# A minibinder against a Sphingomonadales polyketide cyclase family protein

The binder covered a surface built from strands, loops and a helical stretch, with hydrophobic side chains bordered by polar residues and arginines. This surface belonged to a Sphingomonadales protein of the polyketide cyclase / dehydrase and lipid transport family.

Target sequence: MKQASSSVRTLSEAREKTARPDQRSVPAWSGSKDMEVYTRTWIACSALHLWIILRRVEWVERWNPYVIARRLTSDPNAIRYYFSNNPRSAVRTMFNGTLVIDDPGMTVTIEFGTRNHFRFTETLSIERTPDRQWLRHDLTGEGLGVKLIGRILTRRIRPMMLHANTMLDEFMTSLQAPVERQGRRNVHMQRARFGSASQMKMCANDLRKGDDPCPKT

Starting binder sequence: MALKDRIYNDLKKILKEVKAKGTEKAEAVAEYLQILIDFAKQLIDAGDDNDDDYKLLLKTAKFYVKIGL

Predicted structure:
Amino acid sequence: MKQASSSVRTLSEAREKTARPDQRSVPAWSGSKDMEVYTRTWIACSALHLWIILRRVEWVERWNPYVIARRLTSDPNAIRYYFSNNPRSAVRTMFNGTLVIDDPGMTVTIEFGTRNHFRFTETLSIERTPDRQWLRHDLTGEGLGVKLIGRILTRRIRPMMLHANTMLDEFMTSLQAPVERQGRRNVHMQRARFGSASQMKMCANDLRKGDDPCPKT
Amino acid sequence: MALKDRIYNDLKKILKEVKAKGTEKAEAVAEYLQILIDFAKQLIDAGDDNDDDYKLLLKTAKFYVKIGL
């Protein structure tokens, strides 16, 4: 008797009654939004290298000073997104959200916020042209809360996104550290290679950061 | 005390009063109030001196309290 198979089909029937949220999230990028910020920034690196960094959304805090992302163990598409408009502020707004990674399209989409009044969709994608490749970094918002404070949101968020894009360019450049680094193969290189996930990922190309990042006093 | 600091304190006071109600609707309002409070603090820390920004946050908070979601 295959009643376990019937139970699986019962789940399929329940899915048919459920709206398709992924269909809704994809079309939400244009048209009647309460807040829209669109940016394009040239990043001087290969599309493949940039994509490797962008698709690892939990790495966002390594280059974006305004955002911390944490993936949930129980649902790899579920994410907690901690946002601040000031990188020196300890106060961050926590939002629950979902993550969609489109590898063929080189696009990361993060939907986050509340159910009704503060809903945001952030997209990071690589747009190739014959002469260069562009980071498209877009944020749209909708909901009554967004509408009510939208002029403050737009005014604050656009400069922050542009700054974050610049920091991404600097981060990608640091990963390509010059080959003729005056032979510094000391403890800083070894420590950057060690098991801390953030340290190891920052120095994937074997520690080309040098000592400049440390002695900024 | 600067207006932004008074507004930030007023927002926190409103949140405390809403949380004291203990209802499910009050909890939903408190969630939106916390978003507004966090944003106000972030603006203060960023040095935003535009008083109208803080007045709008306070007006929005009072609106949410009035409608009760």
């Amino acid at each position: 008797m295959k009643q376990a198979s019937s139970s699986v089909r019962t789940l399929s029937e329940a899915r048919e009654k459920t709206a398709r949220p992924d269909q809704r999230s994809v079309p939400a990028w244009s048209g009647s939004k309460d807040m829209e910020v669109y940016t394009r920034t040239w990043i001087a690196c290969s599309a493949l290298h940039l994509w490797i960094i962008l698709r690892r959304v939990e790495w966002v805090e390594r280059w974006n000073p305004y955002v911390i992302a944490r993936r949930l163990t129980s649902d790899p598409n579920a994410i907690r997104y901690y946002f601040s408009n000031n990188p020196r502020s300890a106060v961050r707004t926590m939002f629950n959200g979902t993550l969609v990674i489109d590898d063929p399209g080189m696009t990361v989409t993060i939907e986050f916020g509340t159910r009704n009044h503060f809903r945001f969709t952030e997209t990071l994608s690589i747009e190739r042209t014959p002469d260069r490749q562009w980071l498209r970094h877009d944020l749209t918002g909708e909901g009554l809360g967004v509408k009510l404070i939208g002029r403050i949101l737009t005014r604050r968020i656009r400069p922050m996104m542009l700054h974050a894009n610049t920091m991404l360019d600097e981060f990608m450049t640091s990963l390509q550290a010059p080959v003729e680094r005056q032979g510094r193969r000391n403890v800083h290189m070894q420590r950057a290679r060690f098991g801390s996930a953030s340290q190891m990922k920052m120095c994937a190309n074997d520690l080309r950061k040098g000592d400049d990042p440390c002695p900024k006093t | 005390m600067a207006l932004k600091d008074r507004i930030y304190n007023d927002l926190k006071k409103i949140l405390k009063e809403v949380k004291a109600k203990g209802t499910e609707k009050a909890e939903a309002v408190a969630e939106y109030l916390q978003i507004l409070i966090d944003f106000a603090k972030q603006l203060i820390d960023a040095g935003d001196d535009n008083d109208d920004d803080y007045k709008l946050l306070l007006k929005t908070a009072k609106f949410y309290v009035k409608i009760g979601l």

Helix 2 of the 69-residue binder lay across target Asn85, Val91, Phe95 and Phe118, while helix 3 followed the target from Leu144 to Arg155. All structures and outcomes were computed, not measured, and may be mistaken.

## 1. Alanine 46 to lysine

This mutant was predicted to bind less tightly than the starting sequence, the first working design. In helix 2, Ala46 had rested against target Asn86. Lysine kept that contact and hydrogen-bonded to the backbone of Asn85, but brought its positive charge near target Arg156. Repulsion probably outweighed the new bond.

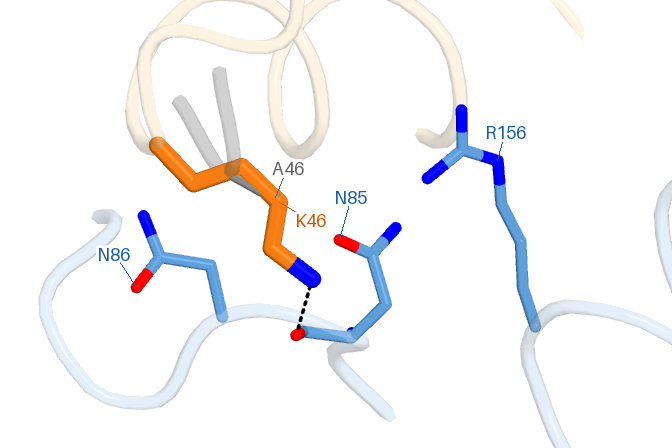
Alanine 46 (gray) to lysine (orange), with target Asn85, Asn86 and Arg156 (blue). These views use one predicted model apiece and draw its polar contacts as dashes; a bond that most other predictions lack is treated as absent in the text.

## 2. Tyrosine 64 to phenylalanine

The substitution brought a large gain in predicted affinity and entered the working design. On helix 3, Tyr64 had hydrogen-bonded to target His117 and the backbone of Gly145. Phenylalanine gave up both bonds and packed against His117, Phe118 and Gly145. Burying a hydroxyl costs its bonds to water, and this site apparently suited a nonpolar group better.

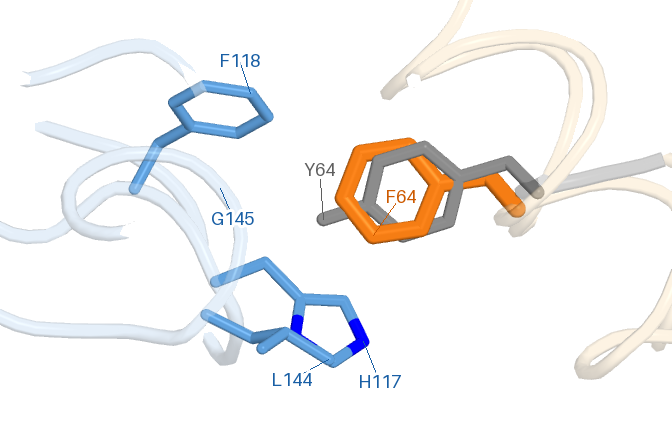
Tyrosine 64 to phenylalanine, with target His117, Phe118, Leu144 and Gly145.

## 3. Leucine 56 to proline

The modelled interface was far worse than that of the working design. Leu56, in helix 3, had packed against target Ile149 and Ile152, whereas proline only grazed Leu148 and Ile149. Binder Phe64 also moved from target His117 and Gly145 to Leu144. Proline lacks a backbone hydrogen-bond donor and, in this sequence, may have shifted the helix.

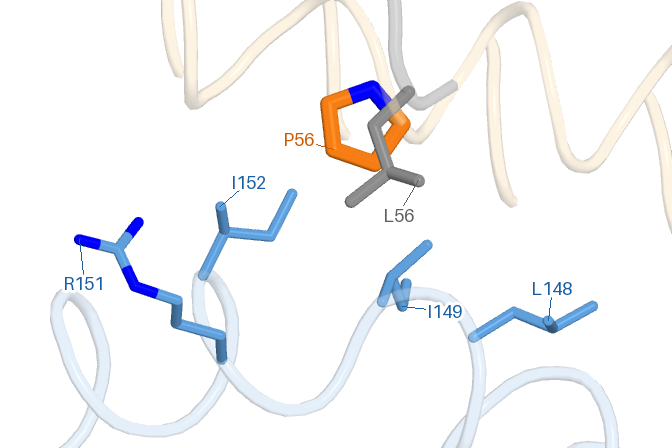
Leucine 56 to proline, with target Leu148, Ile149, Arg151 and Ile152.

## 4. Tyrosine 32 to aspartate and phenylalanine 64 to leucine

Predicted binding was judged better, and both substitutions were carried forward. In helix 2, Tyr32 had lain against target Thr114, Asn116, His117 and Phe118. Aspartate still touched the last two and hydrogen-bonded to Thr114 and the His117 backbone. Leu64 kept target His117 but exchanged Phe118 and Gly145 for Leu144. Binder Glu24 and Glu31 also engaged target Arg115. Neither substitution could be credited alone.

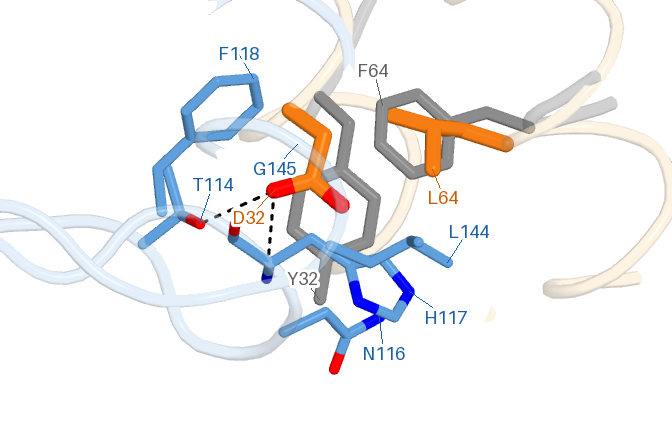
Tyrosine 32 to aspartate and phenylalanine 64 to leucine, with target Thr114, His117, Phe118 and Leu144.

## 5. Aspartate 32 to tryptophan

This mutant was predicted to bind about as tightly as the working design, so aspartate stayed. Tryptophan covered target Thr114, His117 and Phe118 without aspartate's hydrogen bonds, and binder Glu24 lost its salt bridge to target Arg115. Broad ring packing may have offset the missing polar contacts.

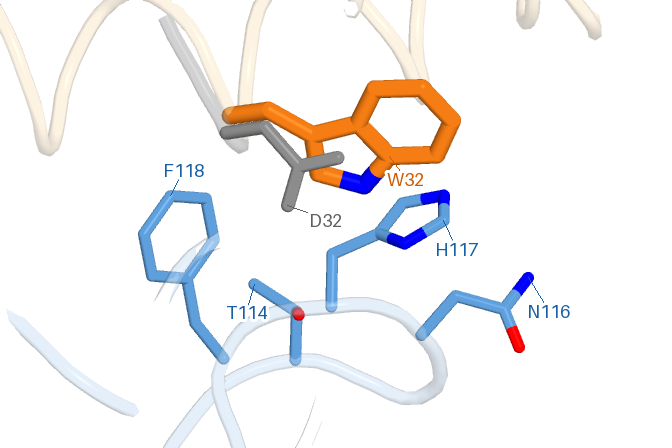
Aspartate 32 to tryptophan, with target Thr114, Asn116, His117 and Phe118.

## 6. Isoleucine 35 to valine

Predicted affinity rose, and this mutant became the working design. Ile35, in helix 2, had touched target Phe95, Thr114 and Phe118. Valine, one carbon smaller, kept only the aromatic partners, and perhaps fitted against them with less crowding.

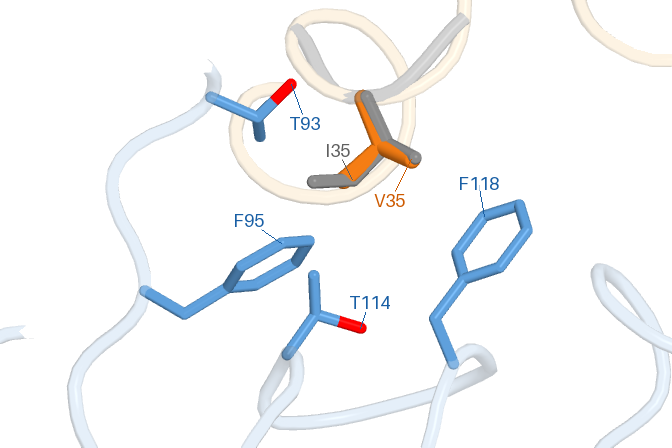
Isoleucine 35 to valine, with target Thr93, Phe95, Thr114 and Phe118.

## 7. Aspartate 32 to asparagine and phenylalanine 39 to histidine

The computed interface was far worse. The binder could not be placed reliably, leaving its new contacts unknown. Asp32 had bonded to the target's loop, and Phe39, in helix 2, had met target Asn85, Ile149, Ile152, Leu153 and Arg156. Histidine might suit that largely hydrophobic patch poorly, but the two effects could not be separated.

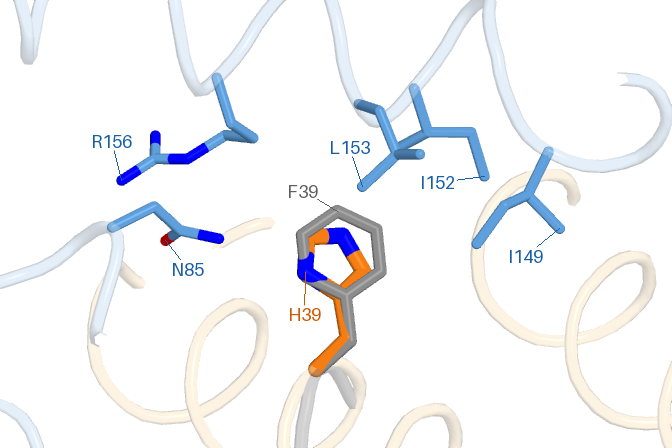
Phenylalanine 39 to histidine, laid onto the earlier design's pose, with target Asn85, Ile149, Ile152, Leu153 and Arg156.

## 8. Aspartate 53 to phenylalanine

Modelled binding was judged equivalent, and the working design stood. On helix 3, Asp53 had touched target Ile152 and formed a salt bridge with Arg155. Phenylalanine packed against both, while binder Asp48 gained a bridge to target Arg156, possibly compensating.

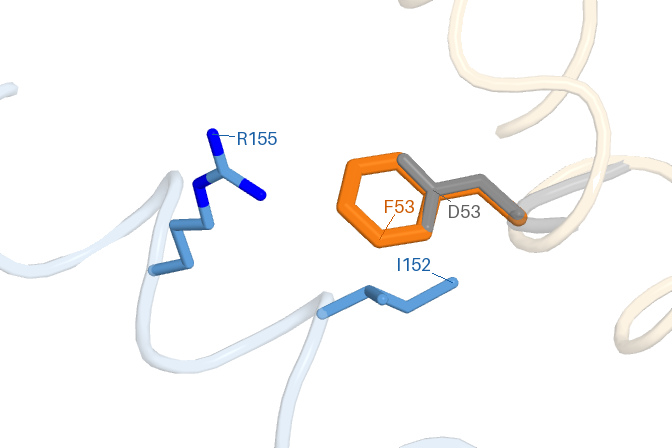
Aspartate 53 to phenylalanine, with target Ile152 and Arg155.

## 9. Leucine 56 to proline

Made in the current working design, this substitution was predicted to leave binding about as tight, and was not kept. Leucine had touched only target Ile149, and proline touched Ile152 instead. The contrast with mutant 3 suggested that proline's cost depended on the surrounding sequence, though the contacts did not fully explain how.

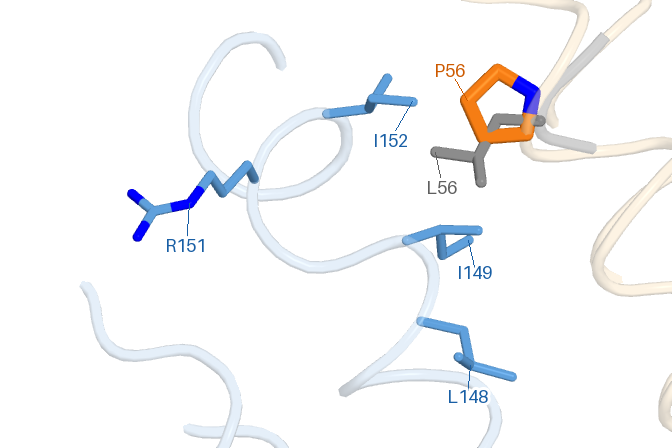
Leucine 56 to proline, with target Leu148, Ile149, Arg151 and Ile152.

## 10. Leucine 43 to lysine

Predicted affinity fell with this substitution. Leu43, in helix 2, had leaned on target Arg156, whereas lysine put a positive charge near both Arg155 and Arg156. The contacts of binder Phe39 with target Ile149 and binder Asp48 with target Arg155 also disappeared. As at position 46, repulsion was the likely cause.

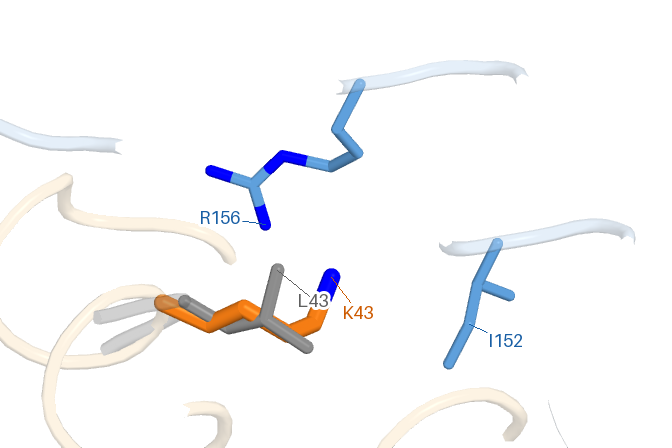
Leucine 43 to lysine, with target Ile152 and Arg156.

## 11. Glutamate 24 to glutamine and leucine 43 to glutamine

The modelled interface was about equal to that of the working design, which was retained. In helix 2, Gln24 turned a marginal contact with target Arg115 into a hydrogen bond. Gln43 still packed against target Arg156 and also bonded to it. The same contacts vanished elsewhere as in mutant 10, which pointed again to lysine's charge as the problem there.

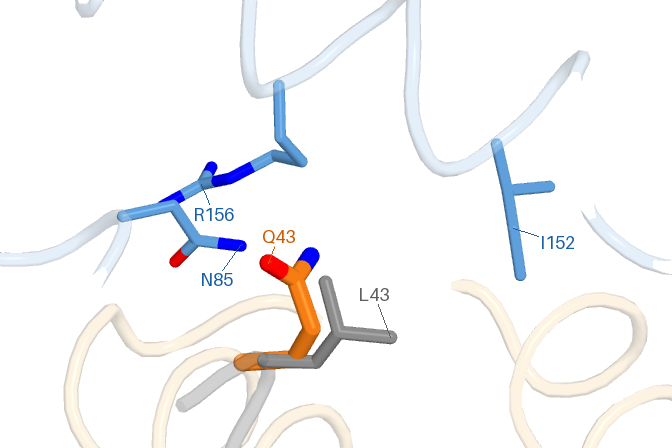
Leucine 43 to glutamine, with target Asn85, Ile152 and Arg156.

## 12. Alanine 46 to serine

Computed binding was judged equivalent, so alanine remained. It had only brushed target Asn86 and Arg156, and serine hydrogen-bonded to both. Such bonds may merely have replaced bonds to water.

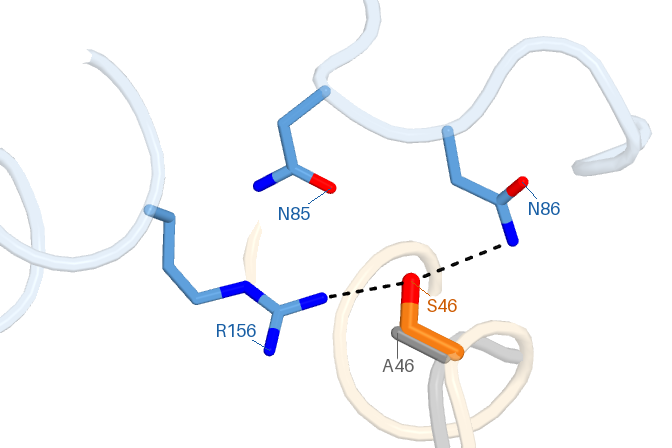
Alanine 46 to serine, with target Asn85, Asn86 and Arg156.

## 13. Phenylalanine 39 to tyrosine and isoleucine 67 to valine

This mutant was expected to bind about as tightly as the working design and was set aside. Tyr39 kept target Asn85, Ile152 and Leu153, lost Ile149 and Arg156, and hydrogen-bonded to Asn85 and the Ile152 backbone. On helix 3, Val67 skimmed target His117 and Leu144, as isoleucine had. Gains and losses may have balanced.

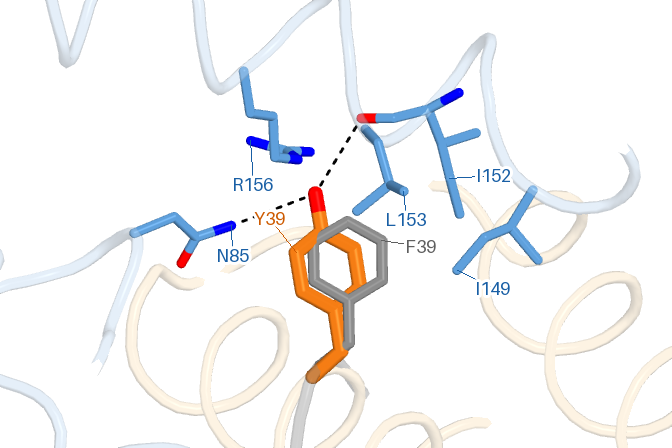
Phenylalanine 39 to tyrosine, with target Asn85, Ile149, Ile152, Leu153 and Arg156.

## 14. Isoleucine 67 to tyrosine

Predicted affinity was neither gained nor lost, and isoleucine stayed. The larger ring settled against target His117 and Leu144, which isoleucine had scarcely reached. The contacts did not explain why this brought no benefit.

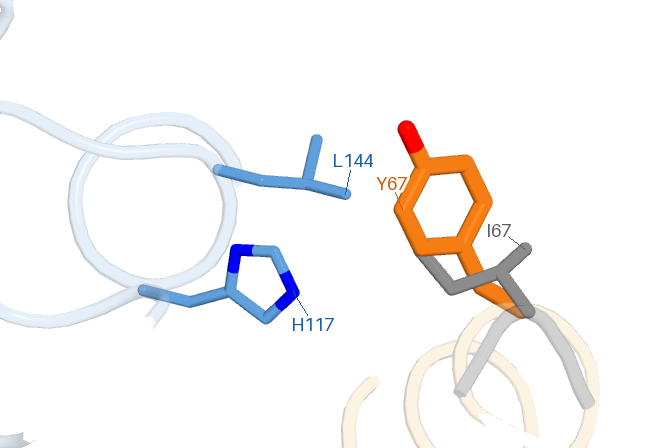
Isoleucine 67 to tyrosine, with target His117 and Leu144.

## 15. Aspartate 53 to methionine

The computed interface roughly matched that of the working design, which kept aspartate. Methionine retained target Ile152 and traded the Arg155 salt bridge for packing against Arg156. Binder Asp48 moved its own bridge from target Arg155 to Arg156. Charge at position 53 again seemed dispensable.

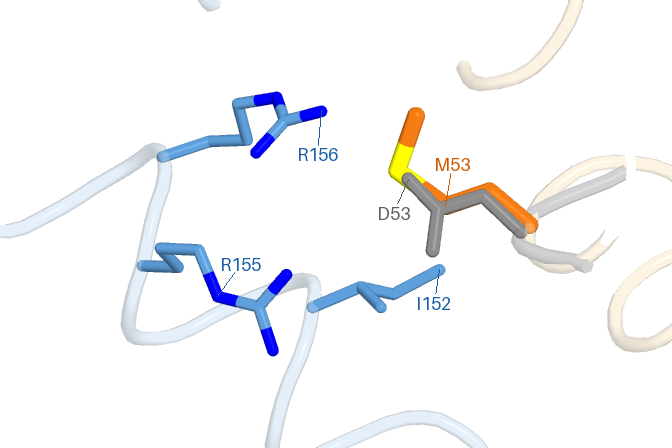
Aspartate 53 to methionine, with target Ile152, Arg155 and Arg156.

## 16. Aspartate 48 to asparagine

Predicted binding was judged equivalent, and the substitution was not adopted. Asp48, in a binder loop, had paired with target Arg155, while asparagine found no lasting partner. The bridge probably contributed little, as is common where water competes.

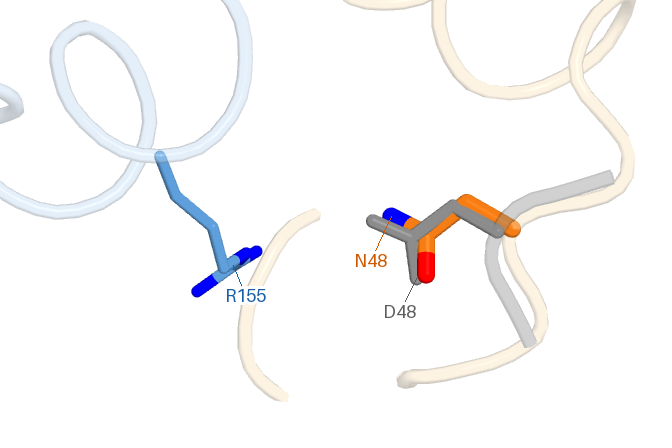
Aspartate 48 to asparagine, with target Arg155.

## 17. Alanine 28 to histidine

This mutant was predicted to bind about as tightly as the working design and was not kept. In helix 2, Ala28 had hardly reached target Arg115 and Asn116. Histidine lay against Arg115, a contact perhaps too peripheral to matter.

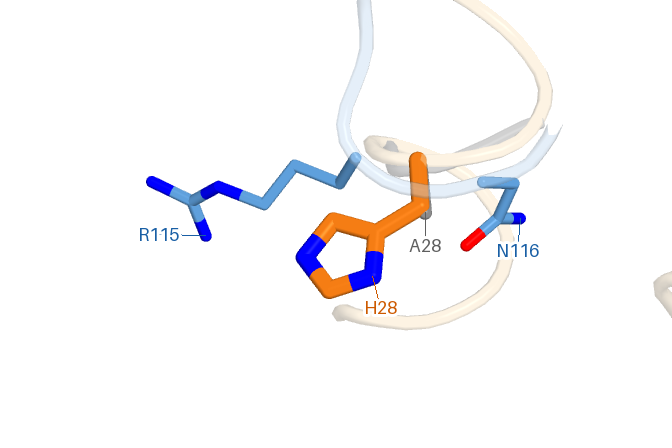
Alanine 28 to histidine, with target Arg115 and Asn116.

## What the predictions favored

Mutant 6 was the best design overall, with predicted binding far better than that of the start. It carried tyrosine 32 to aspartate, isoleucine 35 to valine and tyrosine 64 to leucine.

Final binder sequence: MALKDRIYNDLKKILKEVKAKGTEKAEAVAEDLQVLIDFAKQLIDAGDDNDDDYKLLLKTAKFLVKIGL

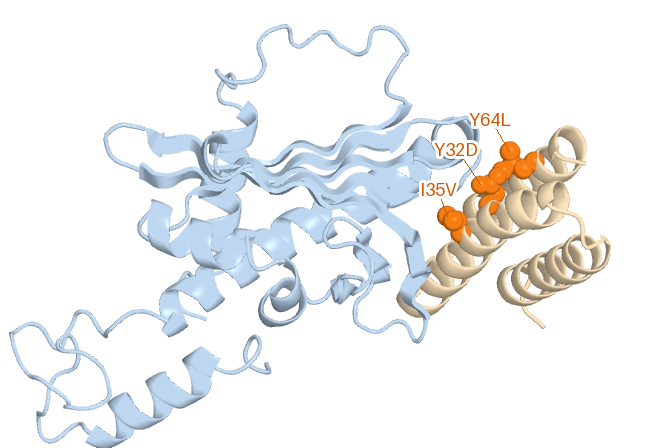
The final complex, with the target pale blue, the binder pale orange and the side chains that differ from the start as orange spheres.

The predictions favored a hydrophobic binder face. Leu36, Phe39, Leu56, Leu57, Thr60 and Phe63 covered the target's helical stretch around Ile149. Valine was preferred to isoleucine at binder position 35, against target Phe95 and Phe118. Position 64 favored a nonpolar side chain: phenylalanine far outranked tyrosine, and leucine served alongside Asp32. Position 39 appeared to suit phenylalanine or tyrosine, although it was never changed alone.

Polar contacts bordered this face. Binder Glu31 engaged target Arg115, and binder Asp38, Gln42 and Asp45 hydrogen-bonded to the target between Asn85 and Thr93, though none of these was varied. Position 32 accepted aspartate or tryptophan, position 53 was tolerant, and extra contacts from positions 28, 46 and 67 earned no clear gain.

Above all, the predictions favored keeping positive charge out of binder positions 43 and 46, near target Arg156. They also argued for caution with proline at 56, which was very costly in one background, and against combining Asn32 with His39.